The target was a DUF3703 domain-containing protein from Sphingomonadaceae: MITSTAKPLTRTIVAPLLRDQYRLFRESSRTGDEAAAWRALEWEHILSQPYMGAHLASHWHMFRYAIELGDSREAAGQVVRFLLVPLGSLTGRLPAGNNGRARVSAFDPMPMPEGLAVLIEAARSAAERDA

The starting nanobody, numbered sequentially along its chain, was: QVQLQESGGGLVQAGGSLRLSCAASGRTFNIELMGWFRQAPGKEREFVATILWISGKTYYTDSVKGRFTISRDNAKNTVYLQMNSLKPDDTAVYYCAAYVYRPPGSSPNDPTSYWGQGTQVTVSS

Predicted complex (target, then binder):
């Protein structure tokens, strides 16, 4: 597994990225592009994991979308994931790159998507210099 | 399914300017971001600039900030890199990259990034 040095991104860096992914989700779902919508929610989940509030919101967004699509397996899984968030945050068991989908174990790290890795590094560099 | 064609490279004196272009064609609906990377001889490829597809937000590596500008023409699926105040250290092969999500029904082995052939930029002192 390629490990980032796994330091949590600061909230100043992450908040705009989360906003961009949620906007992409809304646009993609409105146009019926389910694959793009799920991809945006998956990136939102990956980015949100260090922040309990954002992490909870990520699973809420996935749950609501699964309900909208009539995907009961995904919806049920998102309820479980939502309830596990406080445990993960308190224990520090936040698997890097986990996309948050119900069919993926909540405990499995996953390879960071290439585009997201580029985006994170770019945002981290920009924030460091803007100080 | 995404083809990238770079253009605009060349030889220029220090302090000069070049504008690189990268036209994306093929199945471009699933592009998430595009950007520019560069690789000087004997060095690892490094990030230069990227633009997010939906928001249009841009990011730059520190060494080019203030001198390079990435932009997008949505109608042409083309990204540009305007390079001003060029320095000999900017000499490299510049690659355009597009990062995509996999559409439904695609193979899990399909690439999530696509790259151009590269265009040489040489900055003489």
């Amino acid at each position: 597994m390629i490990t980032s040095t796994a330091k949590p991104l600061t909230r100043t860096i992450v908040a705009p990225l989360l906003r961009d992914q949620y906007r992409l989700f809304r646009e993609s779902s409105r146009t019926g592009d389910e694959a793009a919508a799920w991809r945006a929610l998956e990136w939102e989940h990956i980015l949100s994991q260090p922040y309990m509030g954002a992490h909870l919101a990520s699973h809420w967004h996935m749950f609501r979308y699964a309900i909208e699509l009539g995907d009961s397996r995904e919806a049920a899984g998102q309820v479980v994931r939502f309830l596990l968030v406080p445990l993960g945050s308190l224990t520090g068991r936040l698997p890097a790159g986990n996309n948050g989908r119900a069919r993926v174990s909540a405990f499995d790290p996953m390879p960071m998507p290439e585009g997201l890795a580029v985006l994170i590094e770019a945002a981290r560099s920009a924030a460091e210099r803007d100080a | 399914q995404v083809q990238l064609q770079e253009s605009g490279g060349g030889l220029v004196q220090a302090g000069g300017s070049l504008r690189l272009s990268c036209a994306a064609s093929g199945r471009t609906f699933n592009i998430e971001l595009m950007g520019w990377f560069r690789q000087a001889p004997g060095k690892e490829r490094e990030f230069v600039a990227t633009i997010l597809w939906i928001s249009g937000k841009t990011y730059y590596t520190d060494s080019v900030k203030g001198r390079f500008t990435i932009s997008r023409d949505n109608a042409k699926n083309t990204v540009y890199l305007q390079m001003n105040s060029l320095k000999p250290d900017d000499t490299a092969v510049y690659y355009c990259a597009a990062y995509v999500y996999r559409p439904p029904g695609s193979s899990p082995n399909d690439p999530t990034s696509y790259w151009g052939q590269g265009t040489q930029v040489t900055v003489s002192s």

Every structure and binding effect described here was computed, and none was measured.

## Design 1

We began with Y101D + P104Y in the binder's CDR3. Tyr101 lay against the target's Ala35, Ala36 and Arg39, and Pro104 also touched Ala35. The result was a large predicted loss, with no reliable binding pose. A small, charged aspartate probably could not replace the ring's packing, though either swap could have been responsible.

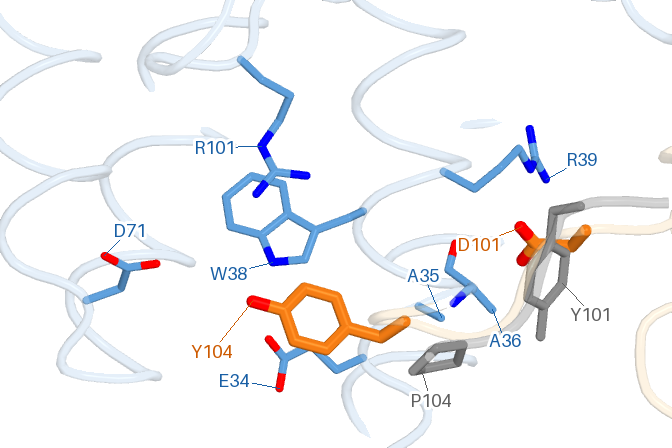
Y101D + P104Y is overlaid on the earlier pose, with old side chains gray, new ones orange and target residues, including Ala35 and Arg39, blue. Each close-up shows one of several predicted models, with close polar atoms joined by dashes; a bond that most other predictions lack is treated as absent in the text.

## Design 2

L33T + T50F changed a CDR1 leucine resting on target Gly115 and a CDR2 threonine grazing target Ala122. Predicted binding was far weaker, and the nanobody could not be placed with confidence. Threonine may have offered too little hydrophobic surface, or phenylalanine too much bulk.

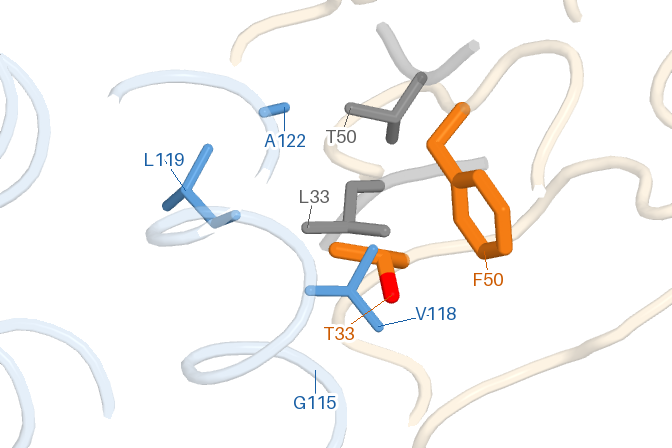
L33T + T50F is shown with target Gly115, Val118, Leu119 and Ala122.

## Design 3

I54M + Y101R replaced the isoleucine on target Leu24 and the tyrosine beside target Ala35 and Arg39. The pair was predicted to diminish binding sharply. No dependable pose emerged, but repulsion between the new arginine and Arg39 was one plausible cause.

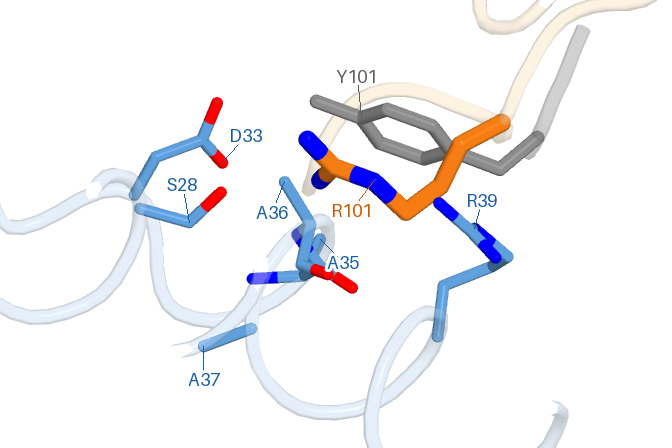
Y101R is overlaid on the earlier pose near target Ala35, Ala36 and Arg39.

## Design 4

Next came E32V + S55D. Binder Glu32 touched target Trp43 and formed a salt bridge with Arg39, while Ser55 only brushed target Arg23. The predicted effect was positive, and this design became the incumbent, the best so far and the base for further swaps.

Val32 still touched Arg39 and Trp43, and Asp55 gained a salt bridge to Arg23 plus contact with target Leu24. Binder Tyr101 also acquired a hydrogen bond to target Glu42. The new charge pair may have helped, but neither swap was tested alone.

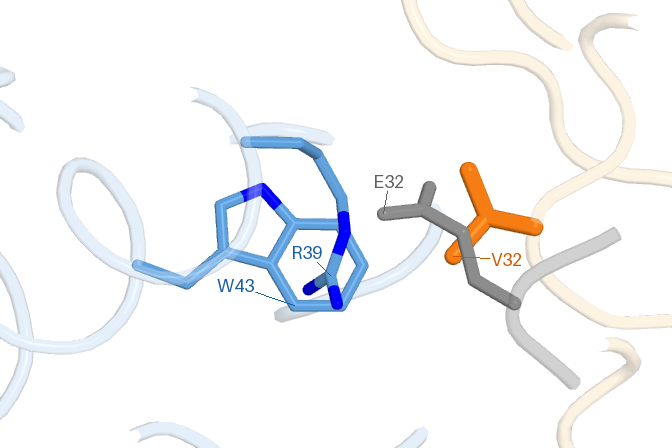
E32V appears beside target Arg39 and Trp43.

## Design 5

V32F + Y99N altered the valine on target Arg39 and Trp43, and the CDR3 tyrosine covering target Glu114, Gly115 and Val118. A large predicted loss followed, leaving no trustworthy pose. Glycine exposes a surface that a ring can lie across, and asparagine may have covered it poorly; Phe32 might also have crowded its neighbors.

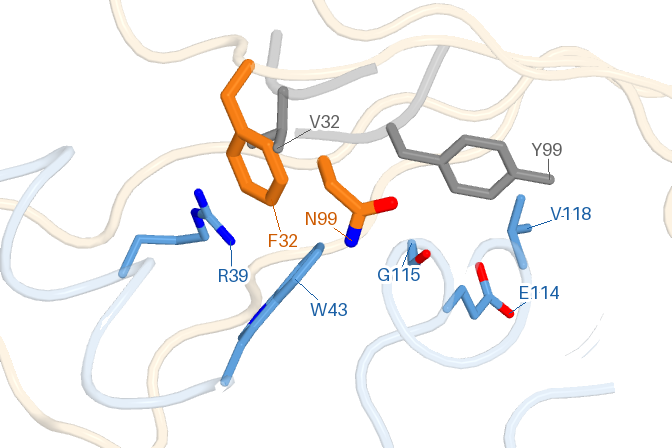
V32F + Y99N is drawn with target Arg39, Trp43, Gly115 and Val118.

## Design 6

Y59K + S113R involved two hydrogen-bonding residues. Tyr59 bonded to target Asp20 and touched Leu119 and Ala122, while Ser113 held target Glu114 through backbone and side chain. This design was predicted to bind much more weakly. Its pose was uncertain; long cationic side chains perhaps could not reproduce those bonds, despite the acidic partners.

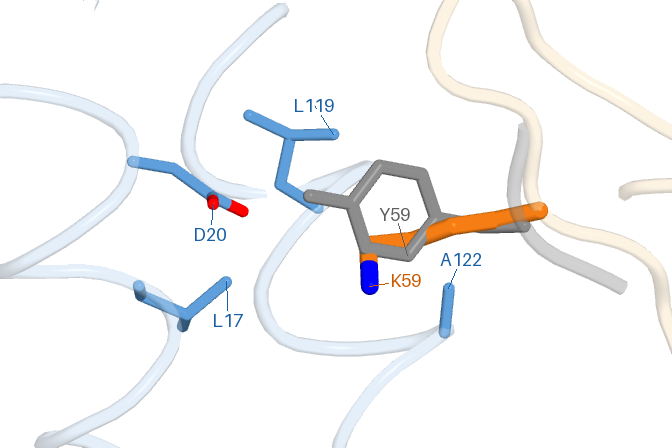
Y59K is shown near target Asp20, Leu119 and Ala122.

## Design 7

I54L + Y99F changed the isoleucine on target Leu24 and the tyrosine over target Glu114, Gly115 and Val118. It brought a predicted gain and became the incumbent. Both replacements kept the same partners, so the contacts did not explain the improvement. Possibly the ring's site suited a less polar side chain.

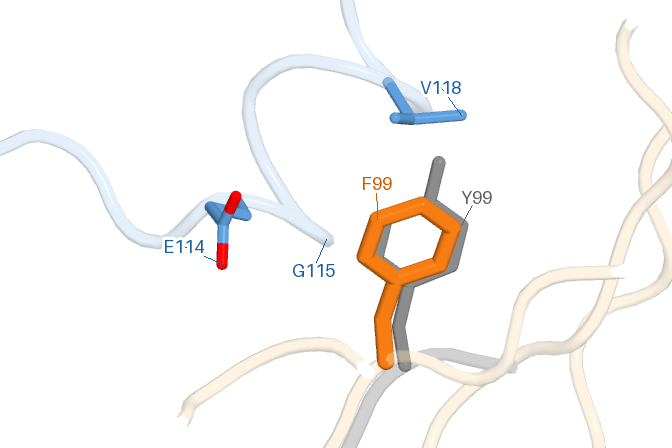
Y99F appears with target Glu114, Gly115 and Val118.

## Design 8

V32Y + Y59W enlarged the valine against target Arg39 and Trp43, and the tyrosine then against target Leu119, Ala122 and Ala123. The predicted effect was strongly negative. Tyr32 added a hydrogen bond to the backbone of target Gly115, but Trp59 lost Ala123, and binder Leu33 lost Trp43. The extra bulk may have disturbed the fit.

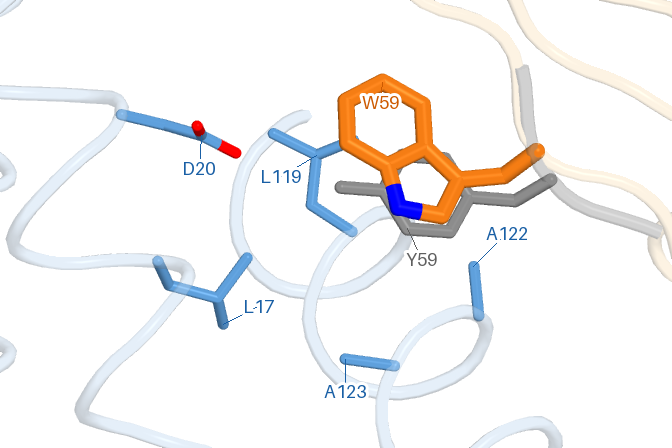
Y59W is drawn with target Leu119, Ala122 and Ala123.

## Design 9

In L54Q + T112Y, the outgoing leucine touched target Leu24 and the threonine hydrogen-bonded to target Glu114. Predicted binding was about the same, so the incumbent stayed. Gln54 added hydrogen bonds to the target's Leu24 backbone and Ser28. Tyr112 merely rested against Glu114, which also lost its backbone bond from binder Ser113. These changes may have canceled out.

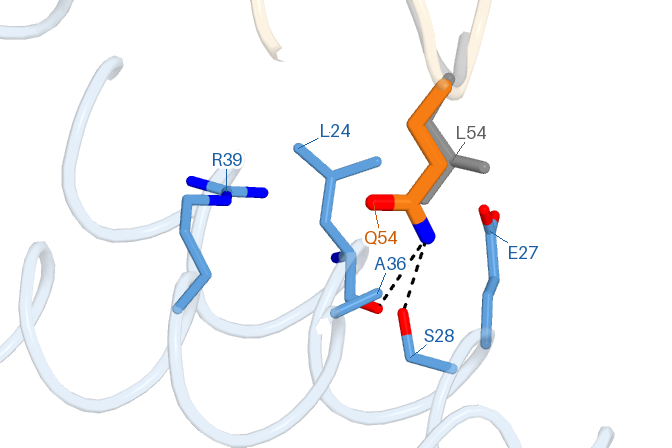
L54Q is shown beside target Leu24, Glu27 and Ser28.

## Design 10

V32D + F99Y revisited the valine on target Arg39 and Trp43, and the ring over target Glu114, Gly115 and Val118. Predicted binding was weaker. Asp32 formed a salt bridge with Arg39 and Tyr99 kept the ring's contacts, while binder Leu33 lost Trp43. Partly burying either polar group may have cost more than it returned.

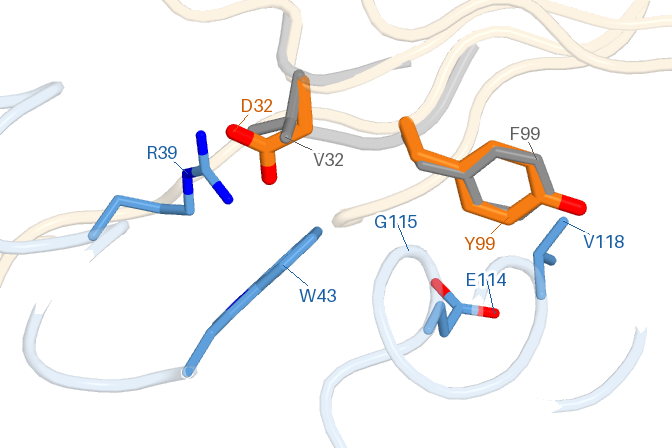
V32D + F99Y appears with target Arg39, Trp43, Glu114 and Val118.

## Design 11

D55R + Y101W replaced the aspartate paired with target Arg23 and the tyrosine bonded to target Glu42. The predicted loss was large. Trp101 preserved the tyrosine's contacts, including the hydrogen bond, whereas Arg55 put a positive charge beside Arg23. Repulsion seemed the likelier cause, although tryptophan's size could have contributed.

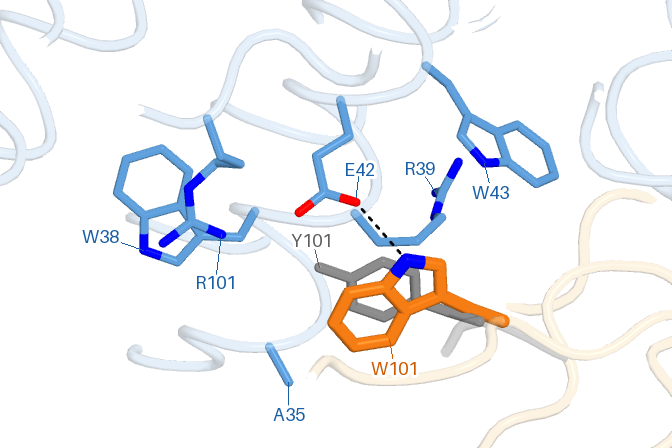
Y101W is drawn among target Ala35, Arg39 and Glu42.

## Design 12

V32D + R102K changed the valine on target Arg39 and Trp43, along with a CDR3 arginine that had no consistent target partner. The predicted effect was neutral, and the incumbent remained. Asp32 again paired with Arg39, apparently without net benefit. By comparison, F99Y looked the likelier source of the loss in Design 10.

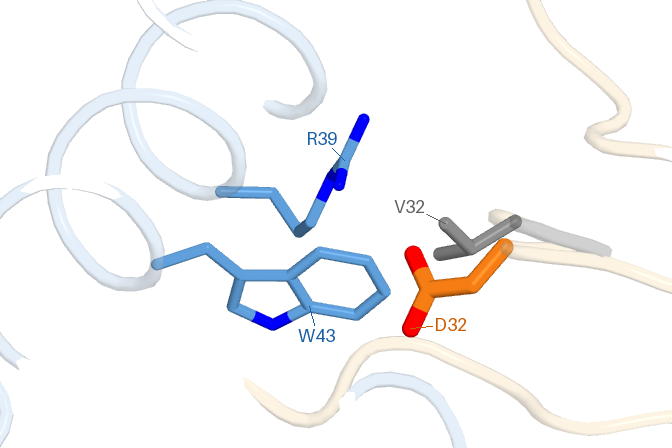
V32D is shown with target Arg39 and Trp43.

## Design 13

F99L + Y101R exchanged two CDR3 rings, one over target Glu114, Gly115 and Val118, the other against target Ala35, Arg39 and Glu42. The swaps were predicted to diminish binding greatly, and no reliable pose was found. Both designs carrying Y101R had fared this way, suggesting a poor match beside Arg39, though losing Phe99 may also have mattered.

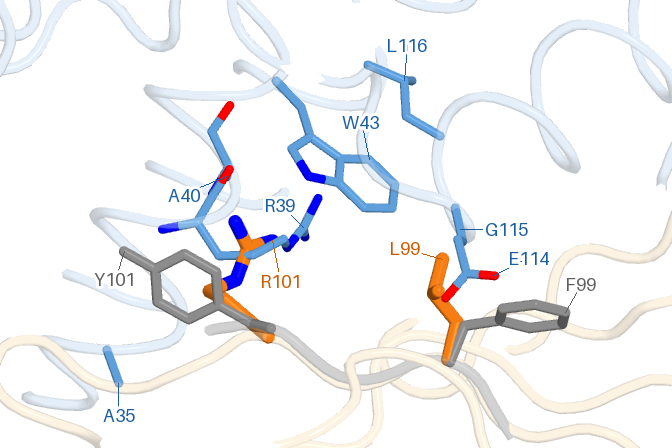
F99L + Y101R is overlaid on the earlier pose near target Ala35, Arg39, Glu114 and Gly115.

## Design 14

L52Y + P104V altered a leucine that skimmed target Leu24 and a proline that hardly reached target Arg101. This design was predicted to bind more tightly and became the incumbent. Tyr52 hydrogen-bonded to target Asp20 and Gln21 and lay against Leu24 and Leu119, while Val104 met target Arg101 and Arg103. Both swaps turned marginal contacts into fuller ones, so either could have supplied the gain.

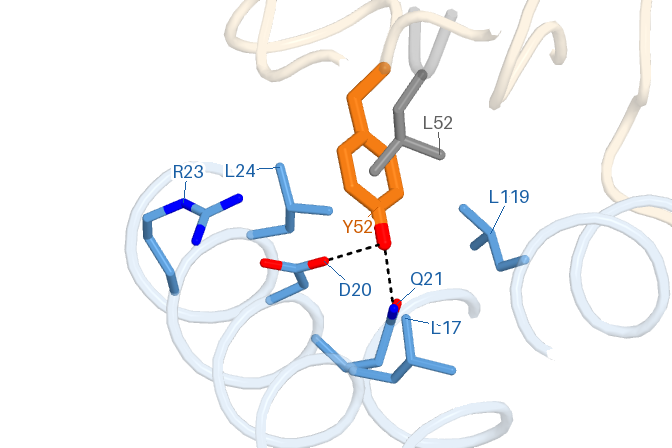
L52Y appears among target Asp20, Gln21, Leu24 and Leu119.

## Design 15

L33V + D55S replaced the leucine on target Gly115 and Leu119, and the aspartate bridging to target Arg23. Predicted binding was much weaker. Val33 touched target Trp43 instead, Ser55 made no salt bridge, and binder Phe47 and Leu54 each lost a hydrophobic contact. The interface seemed to have loosened beyond the swapped sites.

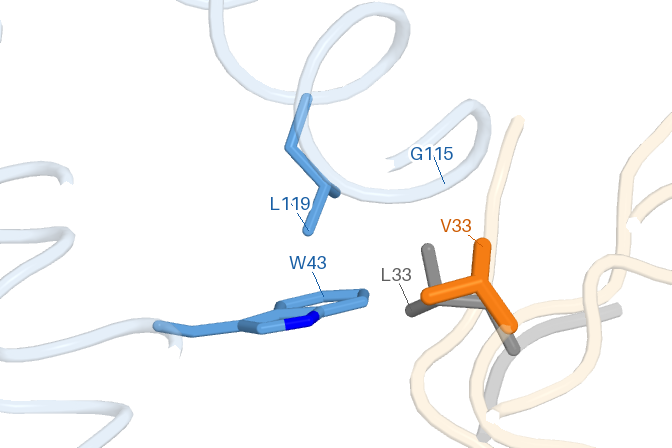
L33V is drawn with target Trp43, Gly115 and Leu119.

## Design 16

Y52R + L54F changed the tyrosine bonded to target Asp20 and Gln21, and the leucine on target Leu24 and Glu27. A large predicted loss resulted. Arg52 formed a salt bridge with Asp20 but gave up Gln21 and Leu24, while Phe54 kept the leucine's partners. The charge pair probably could not replace tyrosine's combined packing and hydrogen bonding, though Phe54's bulk remained a possible factor.

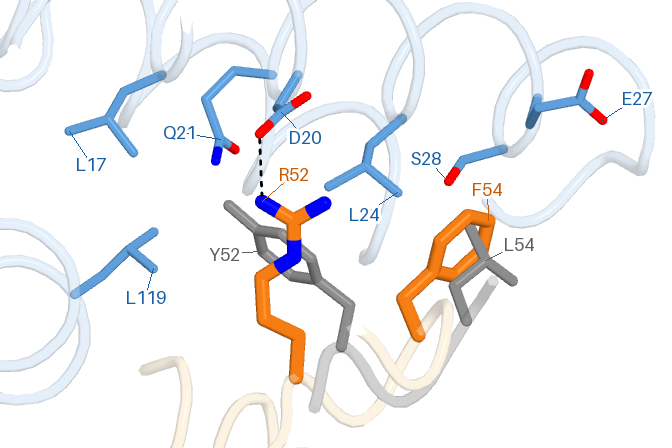
Y52R + L54F is shown near target Asp20, Gln21, Leu24 and Glu27.

## Design 17

D55W + Y101Q exchanged the binder's salt-bridge partner for target Arg23 and its hydrogen-bond partner for target Glu42. The predicted effect was negative. Trp55 lay against target Asp20, Arg23 and Leu24, and Gln101 bonded to the backbone of target Ala35. These contacts apparently did not make up for the two lost links, or for binder Tyr52 losing Asp20.

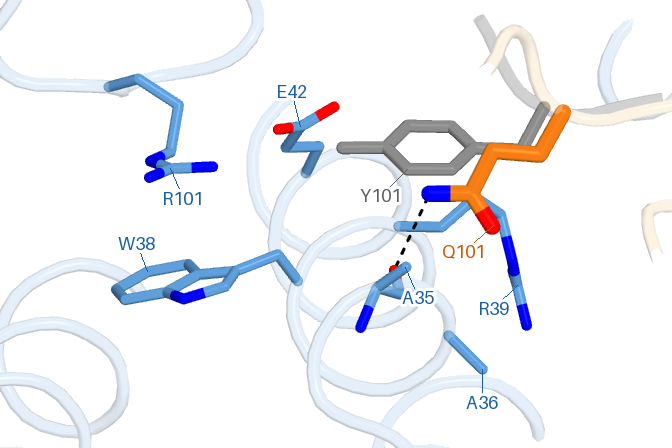
Y101Q appears beside target Ala35, Arg39 and Glu42.

## What this target wanted

The best overall was Design 14, predicted to bind far more tightly than the starting nanobody. It carried E32V + L52Y + I54L + S55D + Y99F + P104V.

Its sequence was: QVQLQESGGGLVQAGGSLRLSCAASGRTFNIVLMGWFRQAPGKEREFVATIYWLDGKTYYTDSVKGRFTISRDNAKNTVYLQMNSLKPDDTAVYYCAAFVYRPVGSSPNDPTSYWGQGTQVTVSS

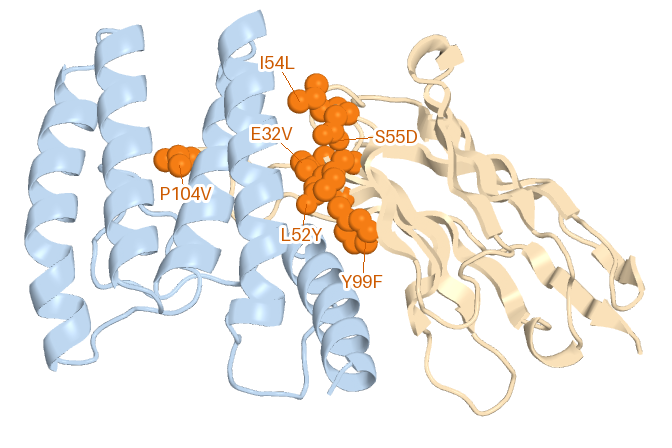
The final complex shows the target in pale blue, the binder in pale orange and side chains differing from the start as orange spheres.

Along the target helix bearing Asp20, Gln21, Arg23 and Leu24, the predictions favored a CDR2 that combined packing with matched polar groups. That meant tyrosines at 52 and 59, a medium-sized side chain such as leucine at 54, and aspartate at 55 facing Arg23.

Over target Gly115, Val118 and Leu119, they favored hydrophobic cover from binder Leu33 and Phe99, supported by framework Phe37 and Phe47. The binder's small Thr112 and Ser113 supplied hydrogen bonds to target Glu114. Near target Arg39 and Glu42, the preferred arrangement was a compact valine or aspartate at binder position 32 and a hydrogen-bonding tyrosine at 101. Binder Val104 added packing against target Arg101 and Arg103.

The predictions disfavored designs with positive charge at binder positions 52, 55, 59 or 101, large rings at 32, shorter side chains at 33, or no ring at 99 or 101. Because swaps always came in pairs, these preferences remained inferences. Across the designs, an extra salt bridge or hydrogen bond did not ensure a predicted gain; the gains came when the main packing contacts were also preserved.